Student: How does a binder cover a patch of leucine, valine and proline when charged arginines lie around it? That is the problem at this site on a YfiR family protein from Comamonadaceae.

The target sequence is: MRALAALCALWLAAGAARAQEIVTDEKSQAVAKTVLGILGYTRWPSAPQTVRLCVVGPTEYADELLKGGLLPGDRRVQVRRMRLDDSELLSQCDGVYAGMLDDAAWRQLRARLESQPLLSISERQELCLIGCMFCLDVREGGVAFETNLDSVARSGVRVNPRVLQLARRKGGA

The starting minibinder, 63 residues long, is: NEQEILIDFSEKYEDLAKNNPDAKEAIEEIAKIKAENSGAEFYKKLLLLIKFMFRWFEDERKQ

The two are predicted to dock like this:
Amino acid sequence: MRALAALCALWLAAGAARAQEIVTDEKSQAVAKTVLGILGYTRWPSAPQTVRLCVVGPTEYADELLKGGLLPGDRRVQVRRMRLDDSELLSQCDGVYAGMLDDAAWRQLRARLESQPLLSISERQELCLIGCMFCLDVREGGVAFETNLDSVARSGVRVNPRVLQLARRKGGA
Amino acid sequence: NEQEILIDFSEKYEDLAKNNPDAKEAIEEIAKIKAENSGAEFYKKLLLLIKFMFRWFEDERKQ
Repeated sequence: MRALAALCALWLAAGAARAQEIVTDEKSQAVAKTVLGILGYTRWPSAPQTVRLCVVGPTEYADELLKGGLLPGDRRVQVRRMRLDDSELLSQCDGVYAGMLDDAAWRQLRARLESQPLLSISERQELCLIGCMFCLDVREGGVAFETNLDSVARSGVRVNPRVLQLARRKGGA
Repeated sequence: NEQEILIDFSEKYEDLAKNNPDAKEAIEEIAKIKAENSGAEFYKKLLLLIKFMFRWFEDERKQ
């Protein structure tokens, strides 16, 4: 009885851990698809063939995004982590994916980046109240996002309005 | 909700914005929404949406 109970407990614990990994992978896949979609609808003045997305701060869903990807028009995205205080952010990034930054950290980062034609995306939905352009809402049913249209207009990049059709919740598959 | 209305509006008026430099028809439509008791903040979002859409296609026409 105890040996069977111990085996059942180990089996249930292993099953729970695997189920959590699968759910996190689906959310990360949906985030990557959504972010690549937003980048694909964006034009920069420099018209880069490789769009450089910089992931800043702690993230929950960026693992698939960090693999980079392809964009329309024979473009691609390179994604890498950078420190919040890295002096090279202005010269090395075409976009920023902000993780779990508090409001003060975000305001400081935004102030540094305001002079550049830069796309901003956040895992924190609330950052769109303080100037982030696109803010993800990641749930069990998929990913949606809010858009700050005033921030888009001020950003120095041009975004195709069809991006708003992506804002509806979509799953990872 | 407001997000869905913004999406639906952008879909409805995409061709107008693409083919027409003048936002007049789109502005008239959002004036009807304001009269239907929409909040002042939502009306501002619709004006920003018009700016967003027409600016994009204005830039397209110059290229």

Tutor: It has to bury nonpolar surface while leaving charges with partners or water. Every structure and outcome here comes from computation, with no affinity measured. Each design is compared with the baseline, the best so far.

Student: In helix 1, binder Gln3 hydrogen-bonds to the backbone of target Phe145. What does Q3L do?

Tutor: The design is predicted to bind far more weakly, with no reliable placement. Leucine's side chain cannot make that bond, which may matter in this starting context.

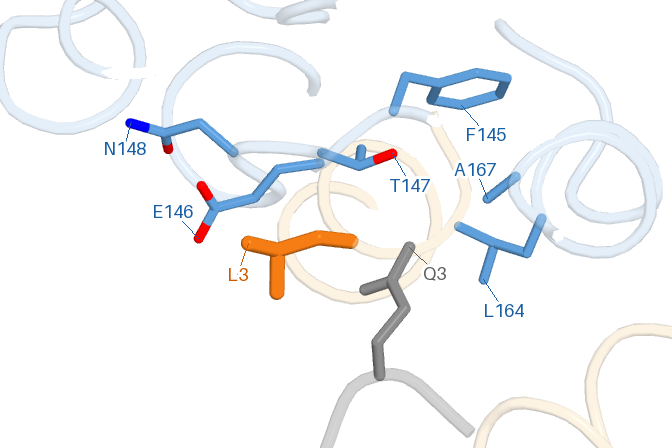
Q3L overlaid on the baseline pose, with the old side chain gray, the new one orange and target residues, including Phe145 and Leu164, blue. Each close-up shows one of several predicted models, with close polar atoms joined by dashes; the text goes by what most predictions agree on, which may be fewer bonds.

Student: What about S10Q+F52E? Binder Ser10 grazes target Leu164, while Phe52, in binder helix 3, lies against target Leu149, Val152, Val159, Pro161 and Leu164.

Tutor: The calculation strongly disfavors it and finds no convincing arrangement. Burying a carboxylate in that patch is probably costly, though the substitutions are not separated.

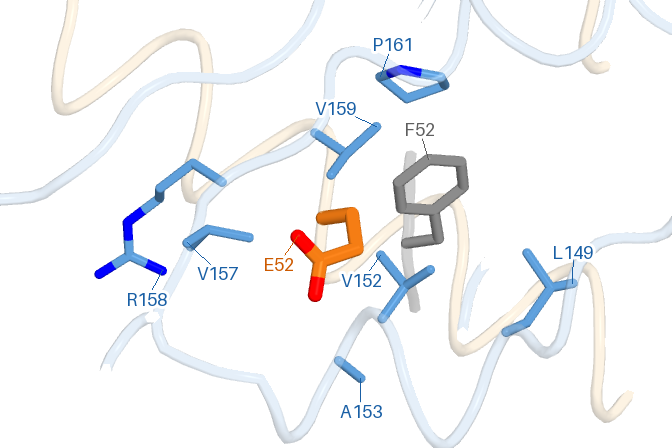
F52E among target Leu149, Val152, Val159 and Pro161.

Student: Binder Glu11 touches target Gln165 and forms a salt bridge with Arg168. How does E11S fare?

Tutor: Predicted binding is much weaker, and the pose is uncertain. Short, neutral serine presumably cannot replace glutamate's reach or charge.

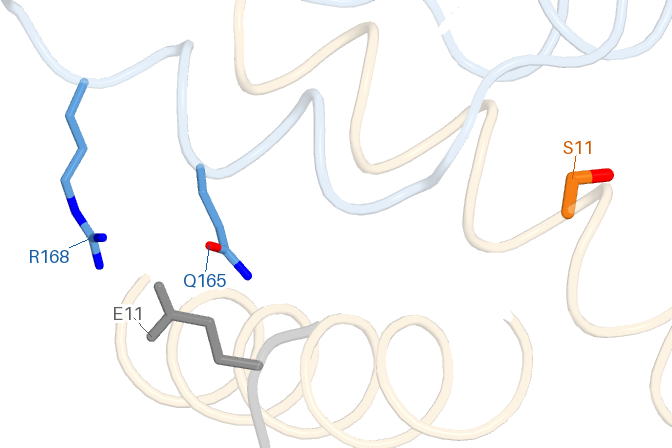
E11S overlaid on the baseline pose beside target Gln165 and Arg168.

Student: And L48V+E60D? Binder Leu48 rests on target Leu149 and Asp150, and binder Glu60 pairs with target Arg43.

Tutor: The modelled interface deteriorates sharply, leaving no trustworthy pose. Both side chains keep their chemistry but shorten, so either may fall short of its partners.

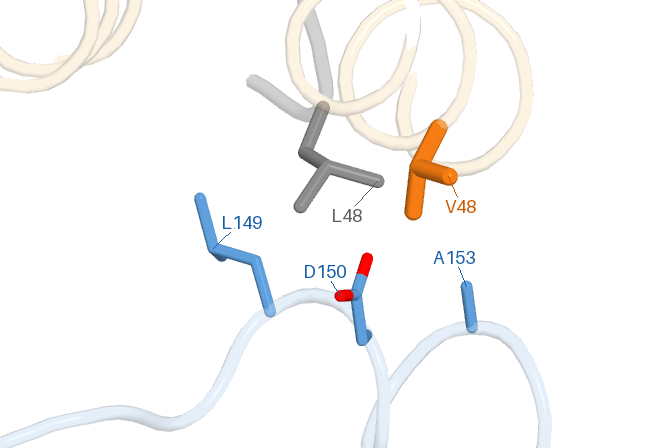
L48V near target Leu149, Asp150 and Ala153.

Student: Binder Met53 sits against target Pro161. What happens with M53Q?

Tutor: It is heavily disfavored, and the binder cannot be placed with confidence. A polar amide may cover the proline ring less well than methionine does.

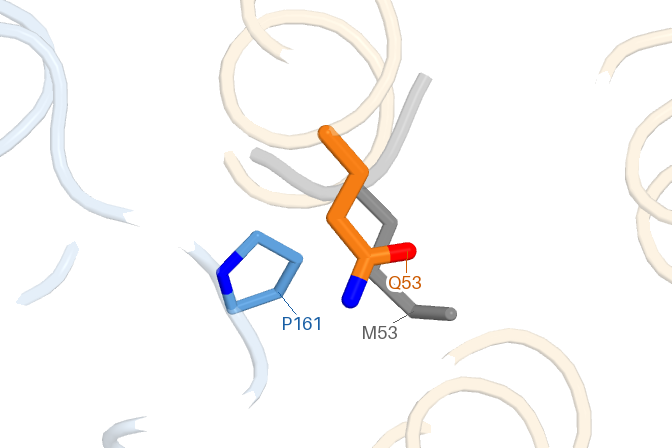
M53Q beside target Pro161.

Student: Suppose binder Gln3, with its bond to the target's Phe145 backbone, undergoes Q3R?

Tutor: Much weaker binding is expected, again without a dependable pose. Arginine can donate hydrogen bonds, but its length and charge may suit this spot poorly. The starting design remains the baseline.

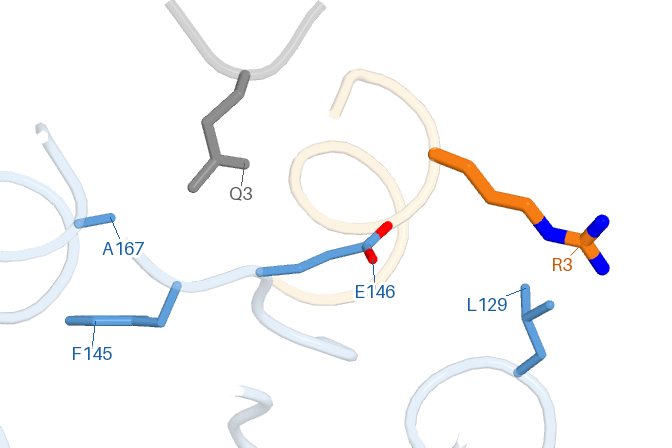
Q3R overlaid on the baseline pose near target Phe145, Glu146 and Ala167.

Student: What of S38H+R55Q? Binder Ser38, in a loop, has no lasting target contact. Binder Arg55 hydrogen-bonds to the target's Ala153 backbone and lies against its Arg158.

Tutor: The modelled interface improves, making this the baseline. Gln55 still touches Arg158, without the backbone bond, and binder Phe52 trades target Val159 and Leu164 for Ala153. Relief of repulsion between arginines is plausible, although His38, also without a steady partner, could contribute.

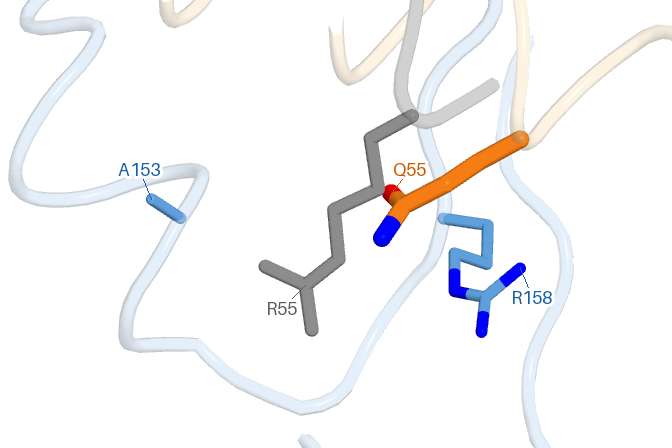
R55Q with target Ala153 and Arg158.

Student: E60K reverses the charge of binder Glu60, the partner of target Arg43. What follows?

Tutor: The design is predicted to bind more weakly. Lys60 makes no persistent contact, probably because attraction to Arg43 becomes repulsion.

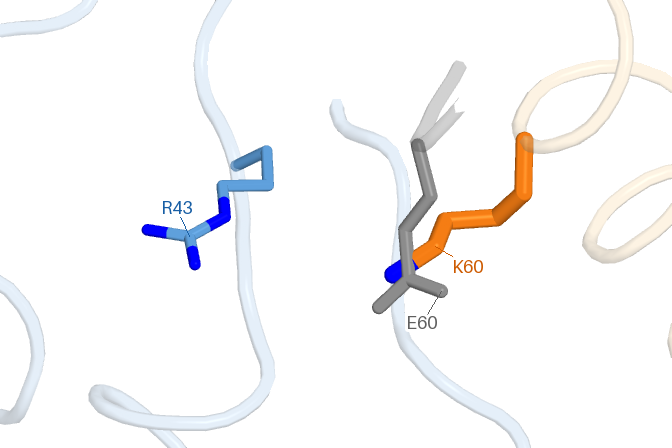
E60K and target Arg43.

Student: Binder Ser10 now just brushes target Pro161. How about S10L?

Tutor: This is predicted to bind far more tightly and becomes the baseline. Leu10 settles against Pro161, likely burying nonpolar surface that serine leaves open. Binder Glu11 now hydrogen-bonds to target Gln165 and binder Lys45 reaches target Leu149, while binder Asp8 loses its bridge to target Arg168.

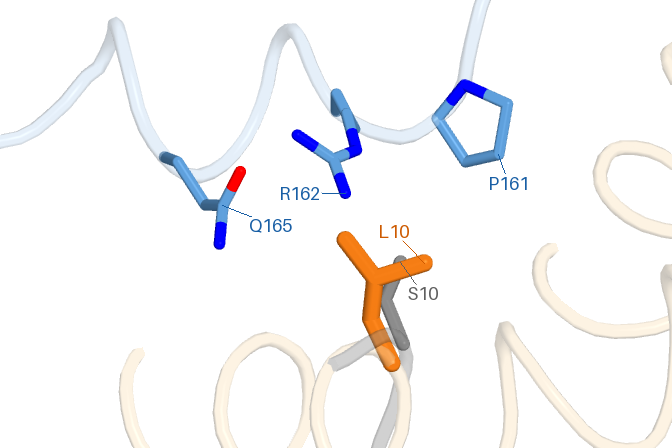
S10L beside target Pro161, Arg162 and Gln165.

Student: Binder Lys44 pairs with target Asp150, and binder Gln55 touches target Arg158. What does K44T+Q55L give?

Tutor: The modelled interface deteriorates. Leu55 contacts target Ala153 and Arg158, but Thr44 has no steady partner, and binder Glu11 loses its bridge to target Arg168. The missing charge pairs may outweigh the added packing, though neither substitution is tested alone.

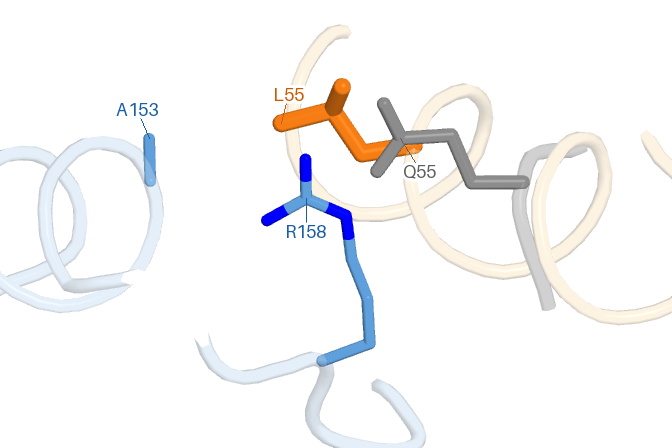
Q55L with target Ala153 and Arg158.

Student: And E4Q+E14W? Binder Glu4 and Glu14 form salt bridges with target Arg168 and Arg162, respectively.

Tutor: Predicted binding is about the same, so the baseline stays. Gln4 only skims Arg168, Trp14 spreads over target Asn160, Pro161 and Arg162, and binder Glu11 switches from Arg168 to Arg162. Gains and losses may cancel.

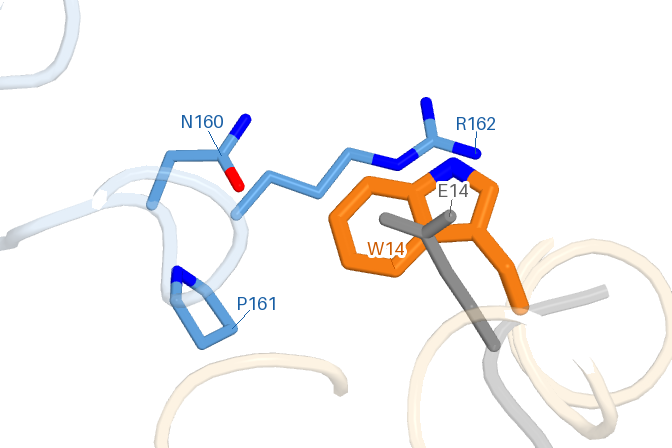
E14W near target Asn160, Pro161 and Arg162.

Student: What about L48D, where binder Leu48 meets target Leu149 and Asp150?

Tutor: The calculation disfavors it by a wide margin. Asp48 still touches Leu149 but brings its negative charge close to Asp150. Repulsion and poorer nonpolar cover probably both count.

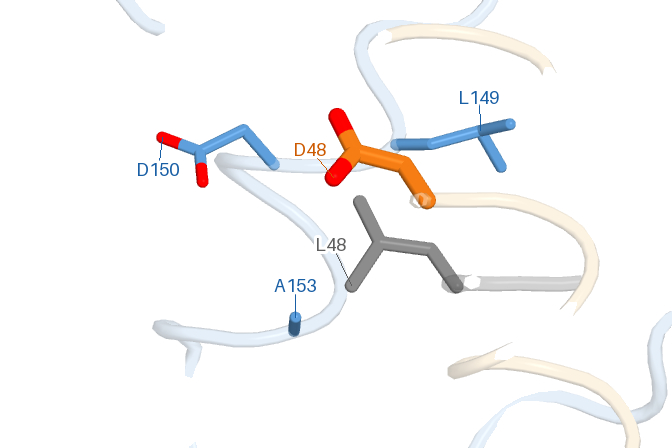
L48D beside target Leu149, Asp150 and Ala153.

Student: Binder Gln3 now lightly contacts target Phe145, Leu164, Ala167 and Arg168, and binder Glu4 pairs with Arg168. How does Q3V+E4S do?

Tutor: The modelled interface deteriorates greatly. The binder shifts, neither new residue keeps a steady contact, and binder Phe52 leaves target Leu149. The shorter side chains may fail to anchor this end of helix 1.

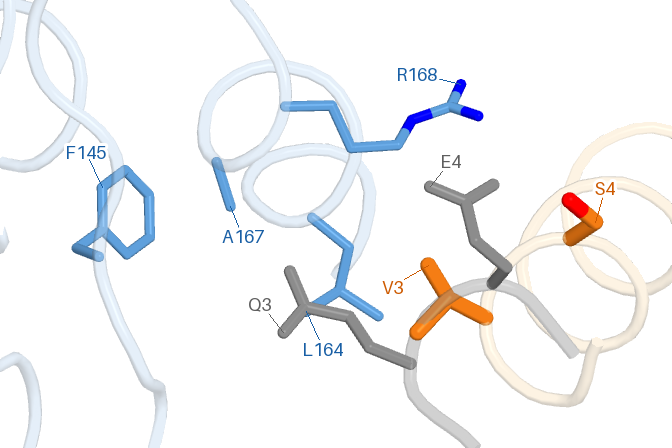
Q3V+E4S with target Phe145, Leu164, Ala167 and Arg168.

Student: E4L+E60Y replaces the binder glutamates paired with target Arg168 and Arg43. What is the result?

Tutor: Far weaker binding is predicted, with no credible pose. Neither replacement can form a salt bridge, a likely cost, but their shares are unknown.

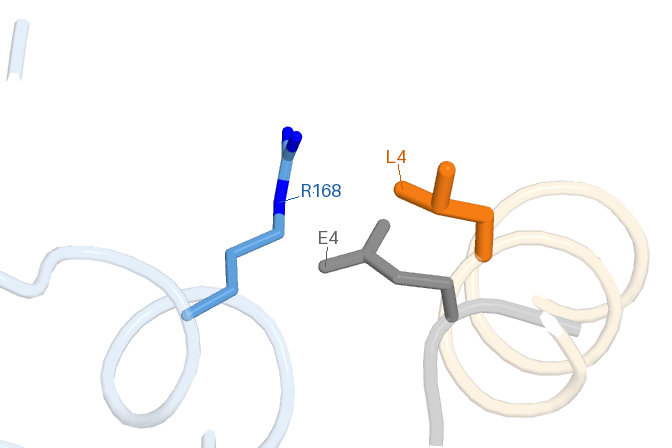
E4L and target Arg168.

Student: Binder Asp59 forms a salt bridge with target Arg158. What does D59H do?

Tutor: It is disfavored by the calculation. His59 touches and hydrogen-bonds to Arg158, while binder Gln55 loses contact there. A mostly neutral histidine probably complements this positive region less well than an acid.

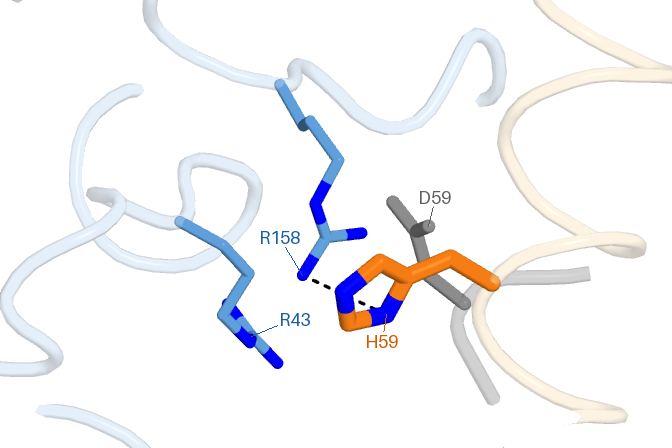
D59H near target Arg43 and Arg158.

Student: And F52I? Binder Phe52 currently covers target Leu149, Val152, Ala153 and Pro161.

Tutor: The calculation favors it, and it becomes the baseline. Ile52 keeps those partners, binder Gln55 bonds to the Ala153 backbone, and binder Asp59 moves its salt bridge to target Arg43 while resting against Arg158. A smaller hydrophobic side chain may let helix 3 seat better.

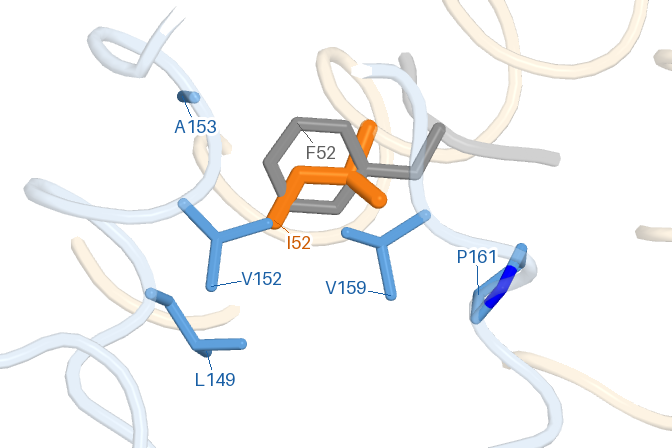
F52I among target Leu149, Val152, Ala153 and Pro161.

Student: What about Q3L+I5L? Binder Gln3 grazes target Leu164 and Ala167, and binder Ile5 has no regular target contact.

Tutor: Tighter binding is predicted, so both substitutions enter the baseline. Leu3 nestles against target Leu164, Ala167 and Arg168, while Leu5 stays unengaged. Target Arg43 gains a backbone hydrogen bond with binder Trp56 and loses binder Glu60. Q3L alone is strongly disfavored in the starting design, but here Gln3 has no backbone bond left to sacrifice. That context, I5L or both may explain the reversal.

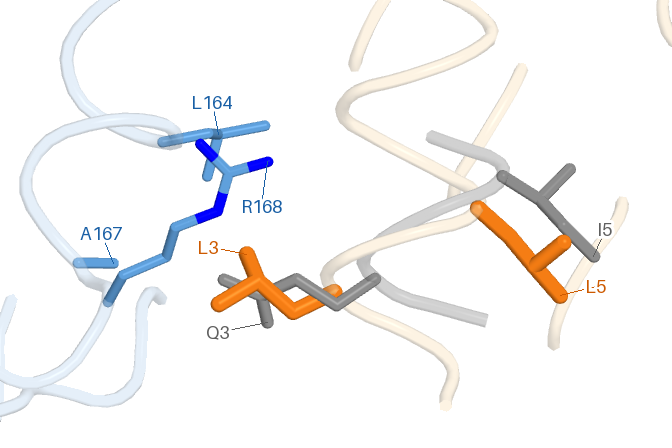
Q3L+I5L with target Leu164, Ala167 and Arg168.

Student: Binder Ile7 contacts target Leu164, Gln165 and Arg168. How does I7V compare?

Tutor: It is predicted to bind more weakly. Val7 retains only Leu164, suggesting that isoleucine's extra carbon supplies useful reach.

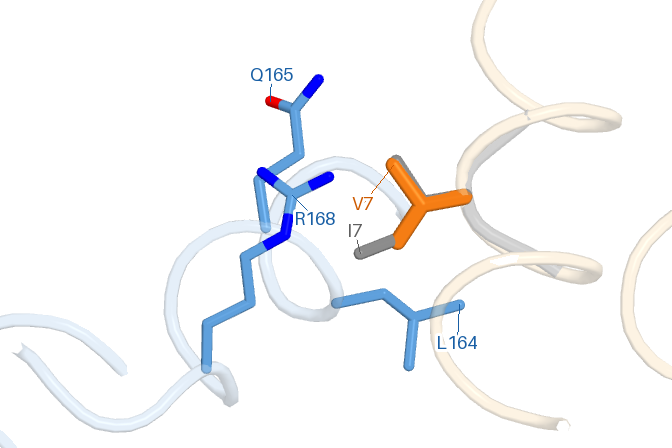
I7V beside target Leu164, Gln165 and Arg168.

Student: Which design is best overall?

Tutor: The one carrying Q3L+I5L+S10L+S38H+F52I+R55Q, which has a confidently modelled interface and is predicted to bind far more tightly than the start.

Its sequence is: NELELLIDFLEKYEDLAKNNPDAKEAIEEIAKIKAENHGAEFYKKLLLLIKIMFQWFEDERKQ

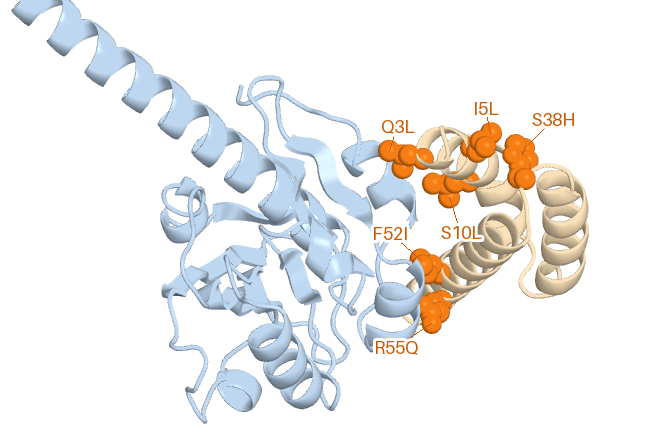
The final complex, with the target pale blue, the binder pale orange and side chains that differ from the start as orange spheres.

Student: So what does this target want from a binder?

Tutor: The predictions favor a nonpolar center with well-fitted side chains. In helix 1, binder Leu3 and Ile7 cover target Leu164, though Leu3 is favored only alongside other substitutions, and binder Leu10 covers target Pro161. In helix 3, binder Leu48, Ile52 and Met53 span the target's Leu149 and Pro161 patch. Binder Trp56, never varied, lies along target Arg43 and Arg158 through Pro161.

Around that center, they favor acids facing arginines: binder Glu4, Glu14 and Asp59 meet target Arg168, Arg162 and Arg43, respectively, although E4Q+E14W is tolerated. Binder Glu11 and neutral Gln55 supply hydrogen bonds to target Gln165 and the Ala153 backbone.

They argue against polar groups in the center, shortening binder Ile7 or Glu11, and placing like charges beside target Asp150, Arg43 or Arg158.